# Substitutions in a minibinder against a HIT domain protein

The binder covers a loop-rich surface of a HIT domain-containing protein from Pseudomonadota, where histidines and prolines lie among charged side chains. All structures and outcomes here are computed predictions, and none comes from an assay.

Target sequence: MIRAVTIALLLAACAPQARLQALPAAVAGSYDLQNPFAKIIRGELPAAKVYEDEYVLAFMDHAPLTPGHVLVISKTSRARNLLEMSPRDLTRIMNVARRVARAQLVALAPDGIDGNRVEQNIGGAQSVFHLHVHVVPHRRGQWATVQKPTPLAERQAMAARLAAAMD

Starting binder, 76 residues: SDEEREDRAENRRQAIRVARRAEAALASRGSPLTIDYAAIDGRPGSGLKLTRAQDRLLARDDPALYEEVYAYFVRD

Folding the sequences together gives this model.
């Protein structure tokens, strides 16, 4: 009785994670609970929120490449990057990411926005090791490369514009 | 481009101002912060890193300054 329960729990816990944890050394690592996005999820760091549900948070980047630059994160997954995230959690965040992209195109068209960049960075390209999808407004002919740290109040005003256009 | 250089220079100037305020705030609380001012280049993620203790202390005692440190020094 006790033996059977223990065996079942161990087998259920090991098999899926073993395949997800077999990463190249360059991108291997552990989840740090003190990362800034974990702090935002816990309410320990403010964020200008565009959308939130039980599983997903979309909020303004603190140093946007383009006005309206949004980050989309899972609230319930500790996946550090795309290689670690389950298909279910990935579907949840990407469904929100595409809604954000549409809201940007609607709300920011008067500002000359006519596209988006959707990016997820991995390993050496990444500084916050909590999976986040960048949804970056794009203006034709202007490939933005310089981040611009932006005060919280300005981020909150943009978040309200995007939230109103979310569908 | 000249515009990108101007934006980075302004980012750098503001980052230095925030760093000096964070240095002063933490020093007054007995938790001095070592800052590599030469590494502050107007990009997030360089020149200032808080220990876990300093992070908690600043977030608790000066949340407005803490948010500015986040805005200028945390890369995503």
């Amino acid at each position: 009785m006790i033996r059977a329960v223990t065996i079942a729990l161990l087998l259920a816990a090991c098999a899926p994670q073993a395949r997800l944890q077999a990463l190249p050394a360059a991108v291997a690592g552990s989840y740090d609970l003190q990362n800034p996005f974990a702090k935002i999820i816990r309410g320990e760091l403010p964020a200008a929120k565009v959308y939130e549900d039980e599983y997903v948070l979309a909020f303004m980047d603190h140093a946007p490449l383009t006005p309206g630059h949004v980050l989309v994160i899972s609230k319930t997954s500790r996946a550090r990057n795309l290689l670690e995230m389950s298909p279910r959690d990935l579907t949840r965040i990407m469904n929100v990411a595409r809604r954000v992209a549409r809201a940007q195109l609607v709300a920011l068209a008067p500002d000359g926005i006519d596209g988006n960049r959707v990016e997820q960075n991995i390993g050496g390209a990444q500084s916050v090791f909590h999976l986040h999808v960048h949804v970056v407004p794009h203006r034709r002919g202007q490939w933005a490369t310089v981040q611009k740290p932006t005060p919280l109040a300005e981020r909150q005003a943009m978040a309200a514009r995007l939230a109103a256009a979310m569908d | 481009s000249d515009e990108e250089r101007e934006d980075r220079a302004e980012n750098r100037r503001q980052a230095i101002r925030v760093a000096r305020r964070a240095e002063a705030a933490l020093a007054s609380r007995g938790s001095p912060l070592t800052i590599d001012y030469a590494a502050i280049d107007g990009r997030p993620g360089s020149g200032l890193k808080l220990t876990r203790a300093q992070d908690r202390l600043l977030a608790r005692d000066d949340p407005a300054l803490y948010e500015e440190v986040y805005a200028y020094f945390v890369r995503d």

Each round alters the binder and is compared with the template, the best design up to that point.

## Round 1: Tyr70 to Asn

Q: Tyr70, in helix 3, rests on the target's Pro36, Leu45 and His62. Does Asn improve predicted recognition?

A: No, predicted recognition worsens, and the template stays. No reliable pose emerges. A small, polar amide probably covers this largely nonpolar patch poorly.

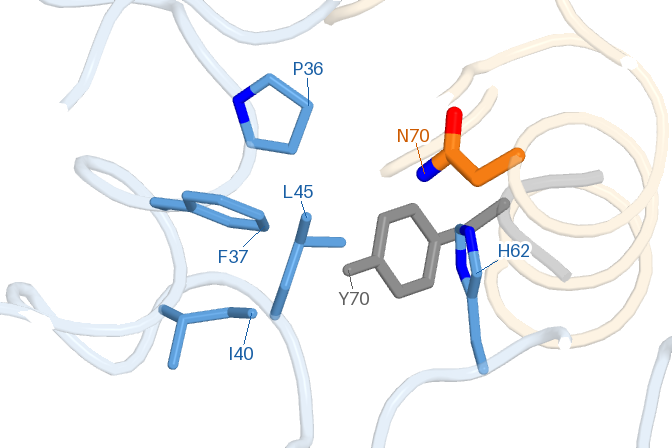
Tyr70 to Asn near the target's Pro36, Leu45 and His62, with the old side chain gray, the new one orange and target residues blue. Here and below, any dashes link polar atoms that lie close in one sampled model; the discussion ignores those that don't recur across predictions.

## Round 2: Glu4 to Gln and Asn11 to Lys

Q: In helix 1, Glu4 hydrogen-bonds to the target's Thr145 and touches Val146, while Asn11 bonds to the Gln147 backbone. Would Gln4 with Lys11 lose grip in the model?

A: Yes, the predicted grip loosens greatly, and both are dropped. The pose is uncertain. Added positive charge near the target's Lys148 may hurt, but neither substitution can be singled out.

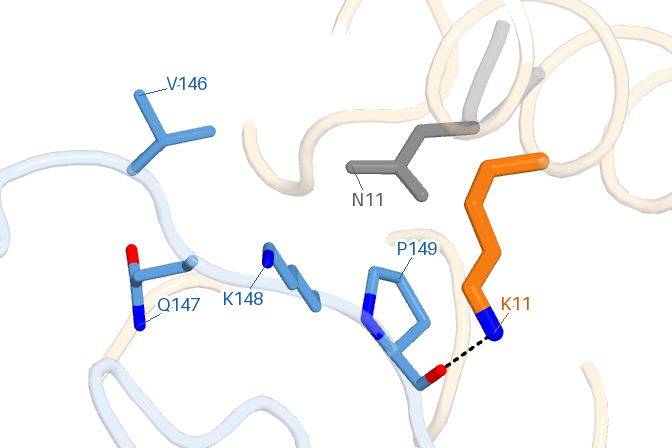
Asn11 to Lys beside target residues Val146 to Pro149.

## Round 3: Asn11 to Met

Q: Asn11 bonds to the target's Gln147 backbone. Is the Met variant a stronger or weaker predicted binder?

A: Neither; it is predicted to bind about equally, so Asn stays. Met lies against the target's Lys148 and Pro149, perhaps offsetting the lost bond and the binder's lost Glu4 contact with target Val146.

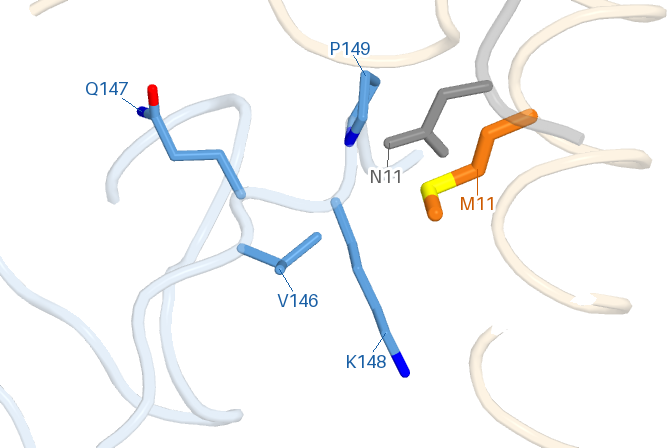
Asn11 to Met with the target's Gln147, Lys148 and Pro149.

## Round 4: Asp55 to Met

Q: Asp55, in helix 2, forms a salt bridge with the target's Lys39. Up, down or flat: predicted binding with Met?

A: Sharply down, with no dependable pose, so Asp stays. Neutral Met cannot pair with the lysine's charge, suggesting that this bridge is an anchor.

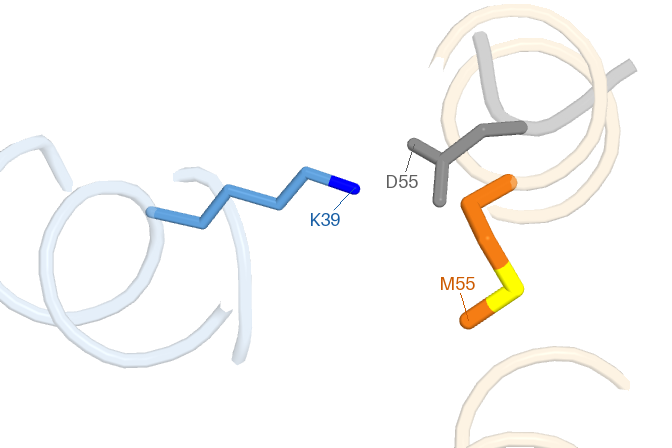
Asp55 to Met near the target's Lys39, with the variant laid onto the earlier design's pose.

## Round 5: Ala71 to Ser

Q: Ala71, in helix 3, only grazes the target's His62, Ala63, Pro149 and Thr150. Would Ser make a stronger or weaker candidate?

A: Stronger, by prediction, and this becomes the template. Ser settles against the target's Pro149, and the binder's Glu67 gains a hydrogen bond to target His62, although binder residues 70, 74 and 75 lose contacts. A small hydroxyl may suit this partly polar spot.

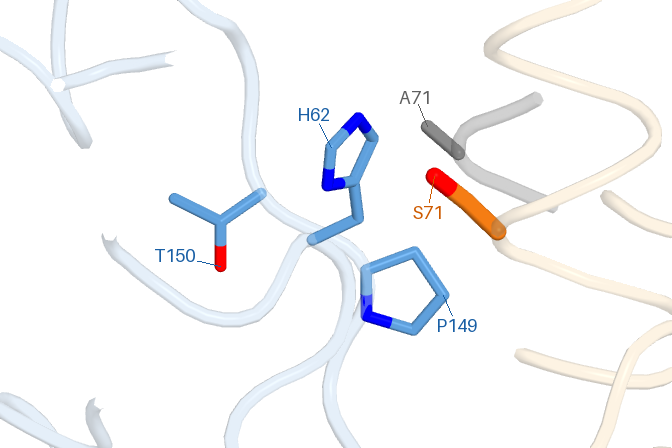
Ala71 to Ser among the target's His62, Pro149 and Thr150.

## Round 6: Glu67 to Asp

Q: Glu67, in helix 3, bonds to the target's His62 and forms a salt bridge with Arg155. What does Asp do to the modelled strength of the complex?

A: It strengthens it in the model and is carried forward. Asp keeps both links and touches the target's Pro46, while the binder's Tyr70 regains target Leu45. The shorter acid may let the helix sit more snugly.

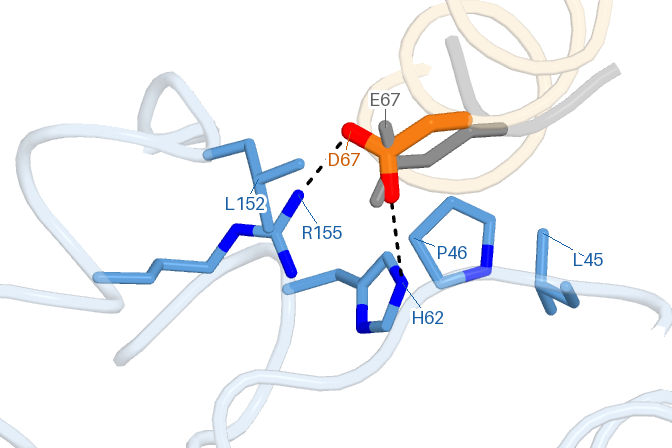
Glu67 to Asp with the target's Pro46, His62 and Arg155.

## Round 7: Tyr66 to Leu and Ser71 to Ala

Q: In helix 3, Tyr66 hydrogen-bonds to the target's Lys39 and leans on Leu45, while Ser71 touches His62. Do Leu66 and Ala71 improve predicted recognition?

A: No, predicted recognition worsens, and neither is kept. Both retain their packing, but Leu cannot bond to the target's Lys39. The binder's Tyr70 takes over that bond and stops packing against target His62. Either missing hydroxyl could matter.

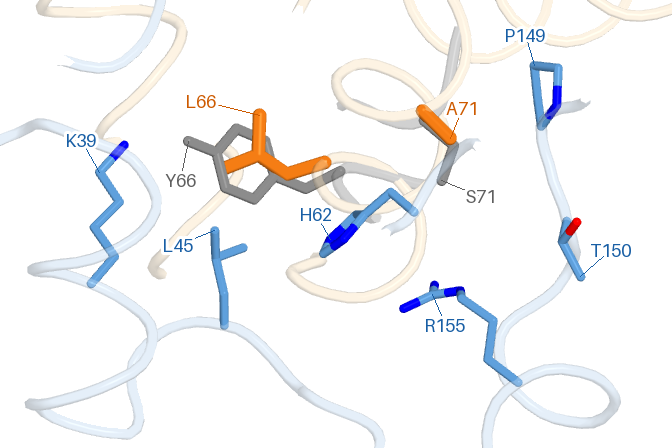
Tyr66 to Leu and Ser71 to Ala near the target's Lys39, Leu45 and His62.

## Round 8: Tyr72 to Asp

Q: Tyr72, in helix 3, lies against the target's Pro149. Would the Asp variant lose grip in the model?

A: Yes, its predicted grip loosens, so Tyr stays. Asp still reaches the proline, but the binder's Arg75 loses its side-chain hold on target Ser127. An aromatic face probably suits a proline ring better than a charge does.

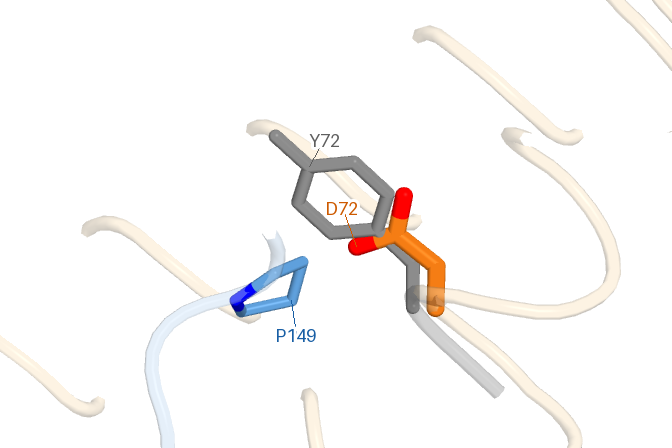
Tyr72 to Asp beside the target's Pro149.

## Round 9: Asp7 to Tyr

Q: Asp7, in helix 1, touches the target's Lys148 and forms a salt bridge with it. Is the Tyr variant a stronger or weaker predicted binder?

A: A weaker one by prediction, and it is set aside. Tyr touches the lysine without the bridge, so charge seems to matter more than bulk.

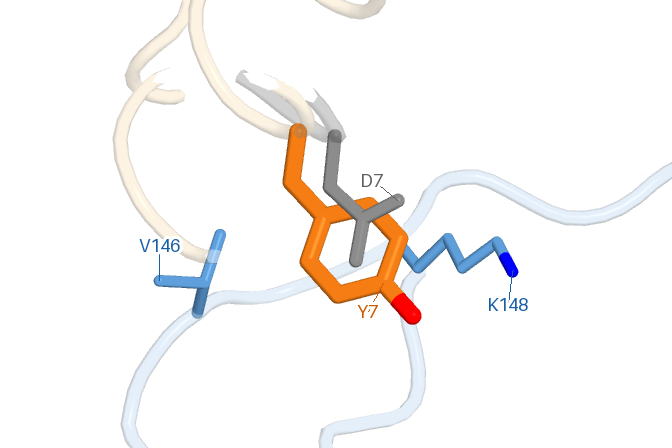
Asp7 to Tyr near the target's Val146 and Lys148.

## Round 10: Ser71 to Leu

Q: Ser71 sits against the target's His62. Up, down or flat: predicted binding with Leu?

A: Far down, and Ser remains. The model finds no convincing pose. Branched Leu is probably too large for the space between the target's His62 and Pro149.

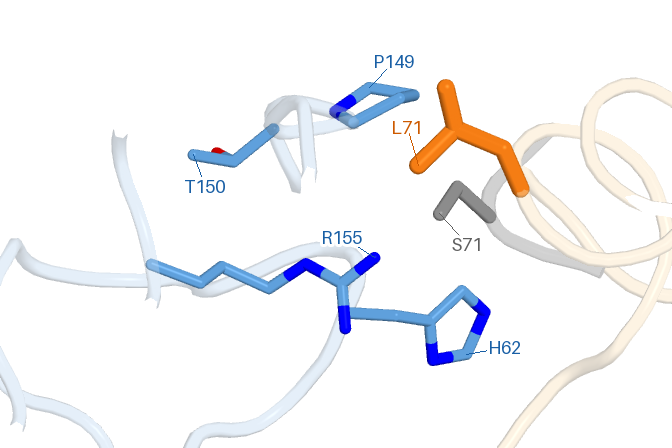
Ser71 to Leu among the target's His62, Pro149 and Thr150.

## Round 11: Asn11 to Gln

Q: Asn11 still bonds to the target's Gln147 backbone. Would the longer amide make a stronger or weaker candidate?

A: Weaker, the prediction suggests, so Asn stays. Gln trades the bond for contact with the target's Lys148 and Pro149. The binder's Glu4 loses target Thr145 and Val146, and its Asp7 stops packing against Lys148. Met made a similar trade harmlessly, perhaps because it packs better and disturbs its neighbours less.

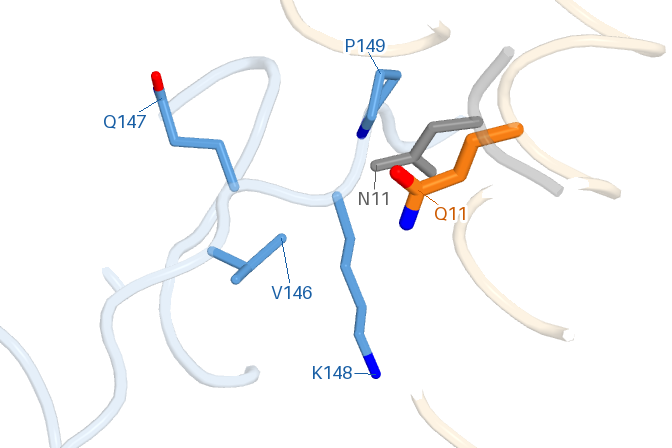
Asn11 to Gln beside target residues Val146 to Pro149.

## Round 12: Ser71 to Tyr

Q: Ser71 touches the target's His62. What does Tyr, which also carries a hydroxyl, do to the modelled strength of the complex?

A: It weakens it greatly in the model and is discarded. No trustworthy pose results. As with Leu, crowding is the likely cause.

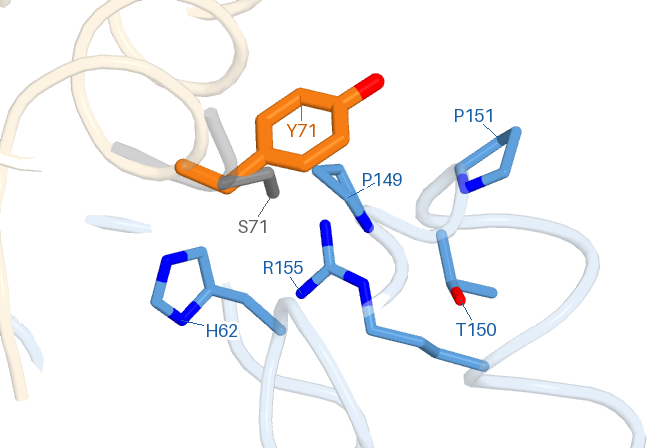
Ser71 to Tyr with the target's His62, Pro149 and Arg155.

## Round 13: Asp76 to Thr

Q: The C-terminal Asp76 lies near the target's Asp61, and its backbone bonds to His132 and His134. Does Thr improve predicted recognition?

A: Yes, predicted recognition improves, and Thr joins the template. It keeps the backbone bonds, hydrogen-bonds to the target's Asp61 and nestles against target Phe37, His62 and Leu71. Replacing repulsion between acids with a hydrogen bond plausibly explains the gain.

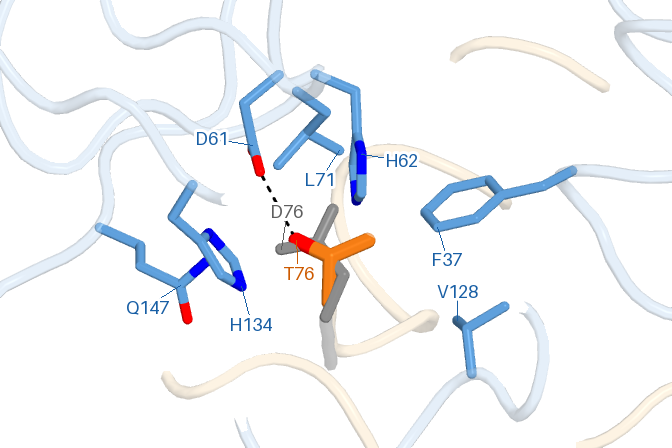
Asp76 to Thr with the target's Phe37, Asp61, His62 and His134.

## Round 14: Ala22 to Leu and Tyr70 to Ile

Q: Ala22, in helix 1, has no lasting target contact, while Tyr70 covers the target's Pro36, Leu45 and His62. Would Leu22 with Ile70 lose grip in the model?

A: No, the predicted grip tightens, and both are carried forward. Leu22 also lacks steady contact, while Ile70 keeps the target's Pro36 and His62. The binder's Asn11, Arg56 and Ala59 gain target Pro149, Gln34 and Lys39 respectively, though its Asp7 and Thr76 lose some packing. Unlike Asn, Ile preserves a hydrophobic surface, but the credit cannot be divided.

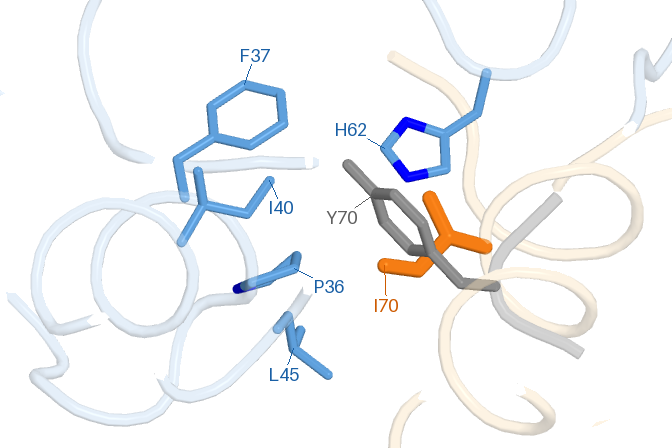
Tyr70 to Ile near the target's Pro36, Leu45 and His62.

## Round 15: Tyr72 to Arg

Q: Tyr72 rests on the target's Pro149. Is the Arg variant a stronger or weaker predicted binder?

A: A much weaker one by prediction, so Tyr stays. Arg still touches the proline, but the binder's Asn11, Arg52 and Ala59 lose packing contacts. Both charges fare poorly here, suggesting a preference for the ring, though the contacts do not fully explain so large a drop.

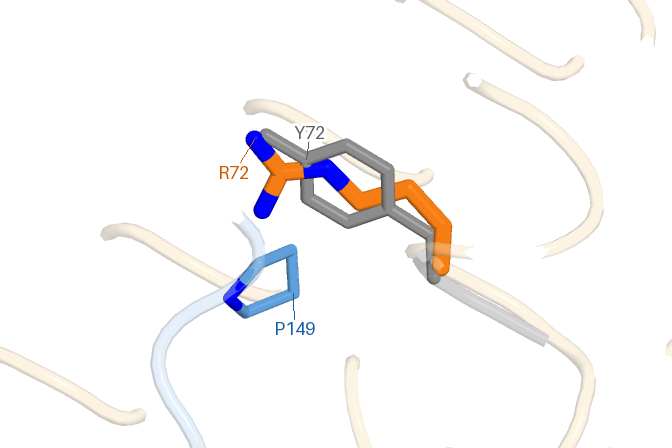
Tyr72 to Arg beside the target's Pro149.

## Round 16: Val74 to Ile

Q: Val74, in the binder's tail, only brushes the target's Val128. Up, down or flat: predicted binding with Ile?

A: Essentially flat, and Val stays. Ile merely skims the target's Pro36 and Val128, apparently too lightly to matter.

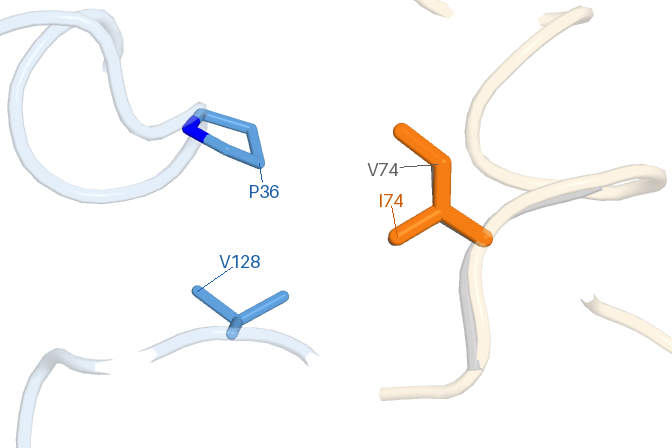
Val74 to Ile near the target's Pro36 and Val128.

## What this target wants from a binder

The best design comes from round 14 and carries Leu22, Asp67, Ile70, Ser71 and Thr76. Its predicted binding is far better than the start's, and its interface is modelled with confidence.

Final sequence: SDEEREDRAENRRQAIRVARRLEAALASRGSPLTIDYAAIDGRPGSGLKLTRAQDRLLARDDPALYDEVISYFVRT

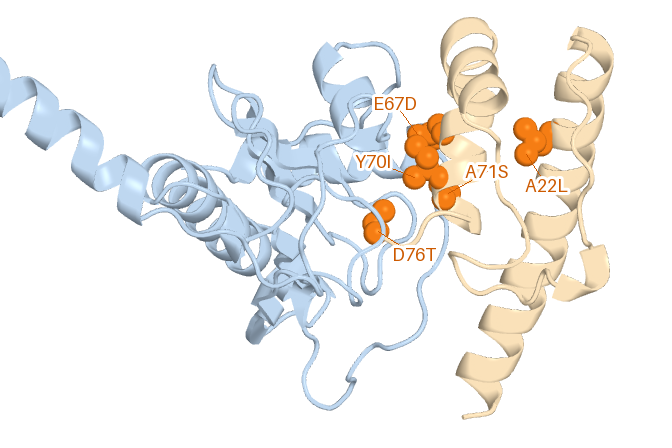
The final complex, with the target pale blue, the binder pale orange and side chains that differ from the start as orange spheres.

The predictions favor binder acids facing the target's positive charges: Asp7 at Lys148, Asp55 at Lys39 and the short Asp67 at Arg155. Near the target's Asp61, they favor a neutral hydrogen-bonding residue, Thr76, whose backbone also holds target His132 and His134.

In helix 3, they favor a hydrophobic residue at 70 over the target's Pro36 and His62, and Tyr72 against target Pro149. Between them belongs the small Ser71, which in the final model bonds to the target's His62 backbone. The binder's Glu4, Asn11 and Tyr66 are worth keeping, although Met is tolerated at 11 and the other two are only changed in pairs.

The predictions argue against bulk at binder position 71, charge at 72, a small polar residue at 70, Gln at 11, an acid at 76, and removing the acids at 7 and 55.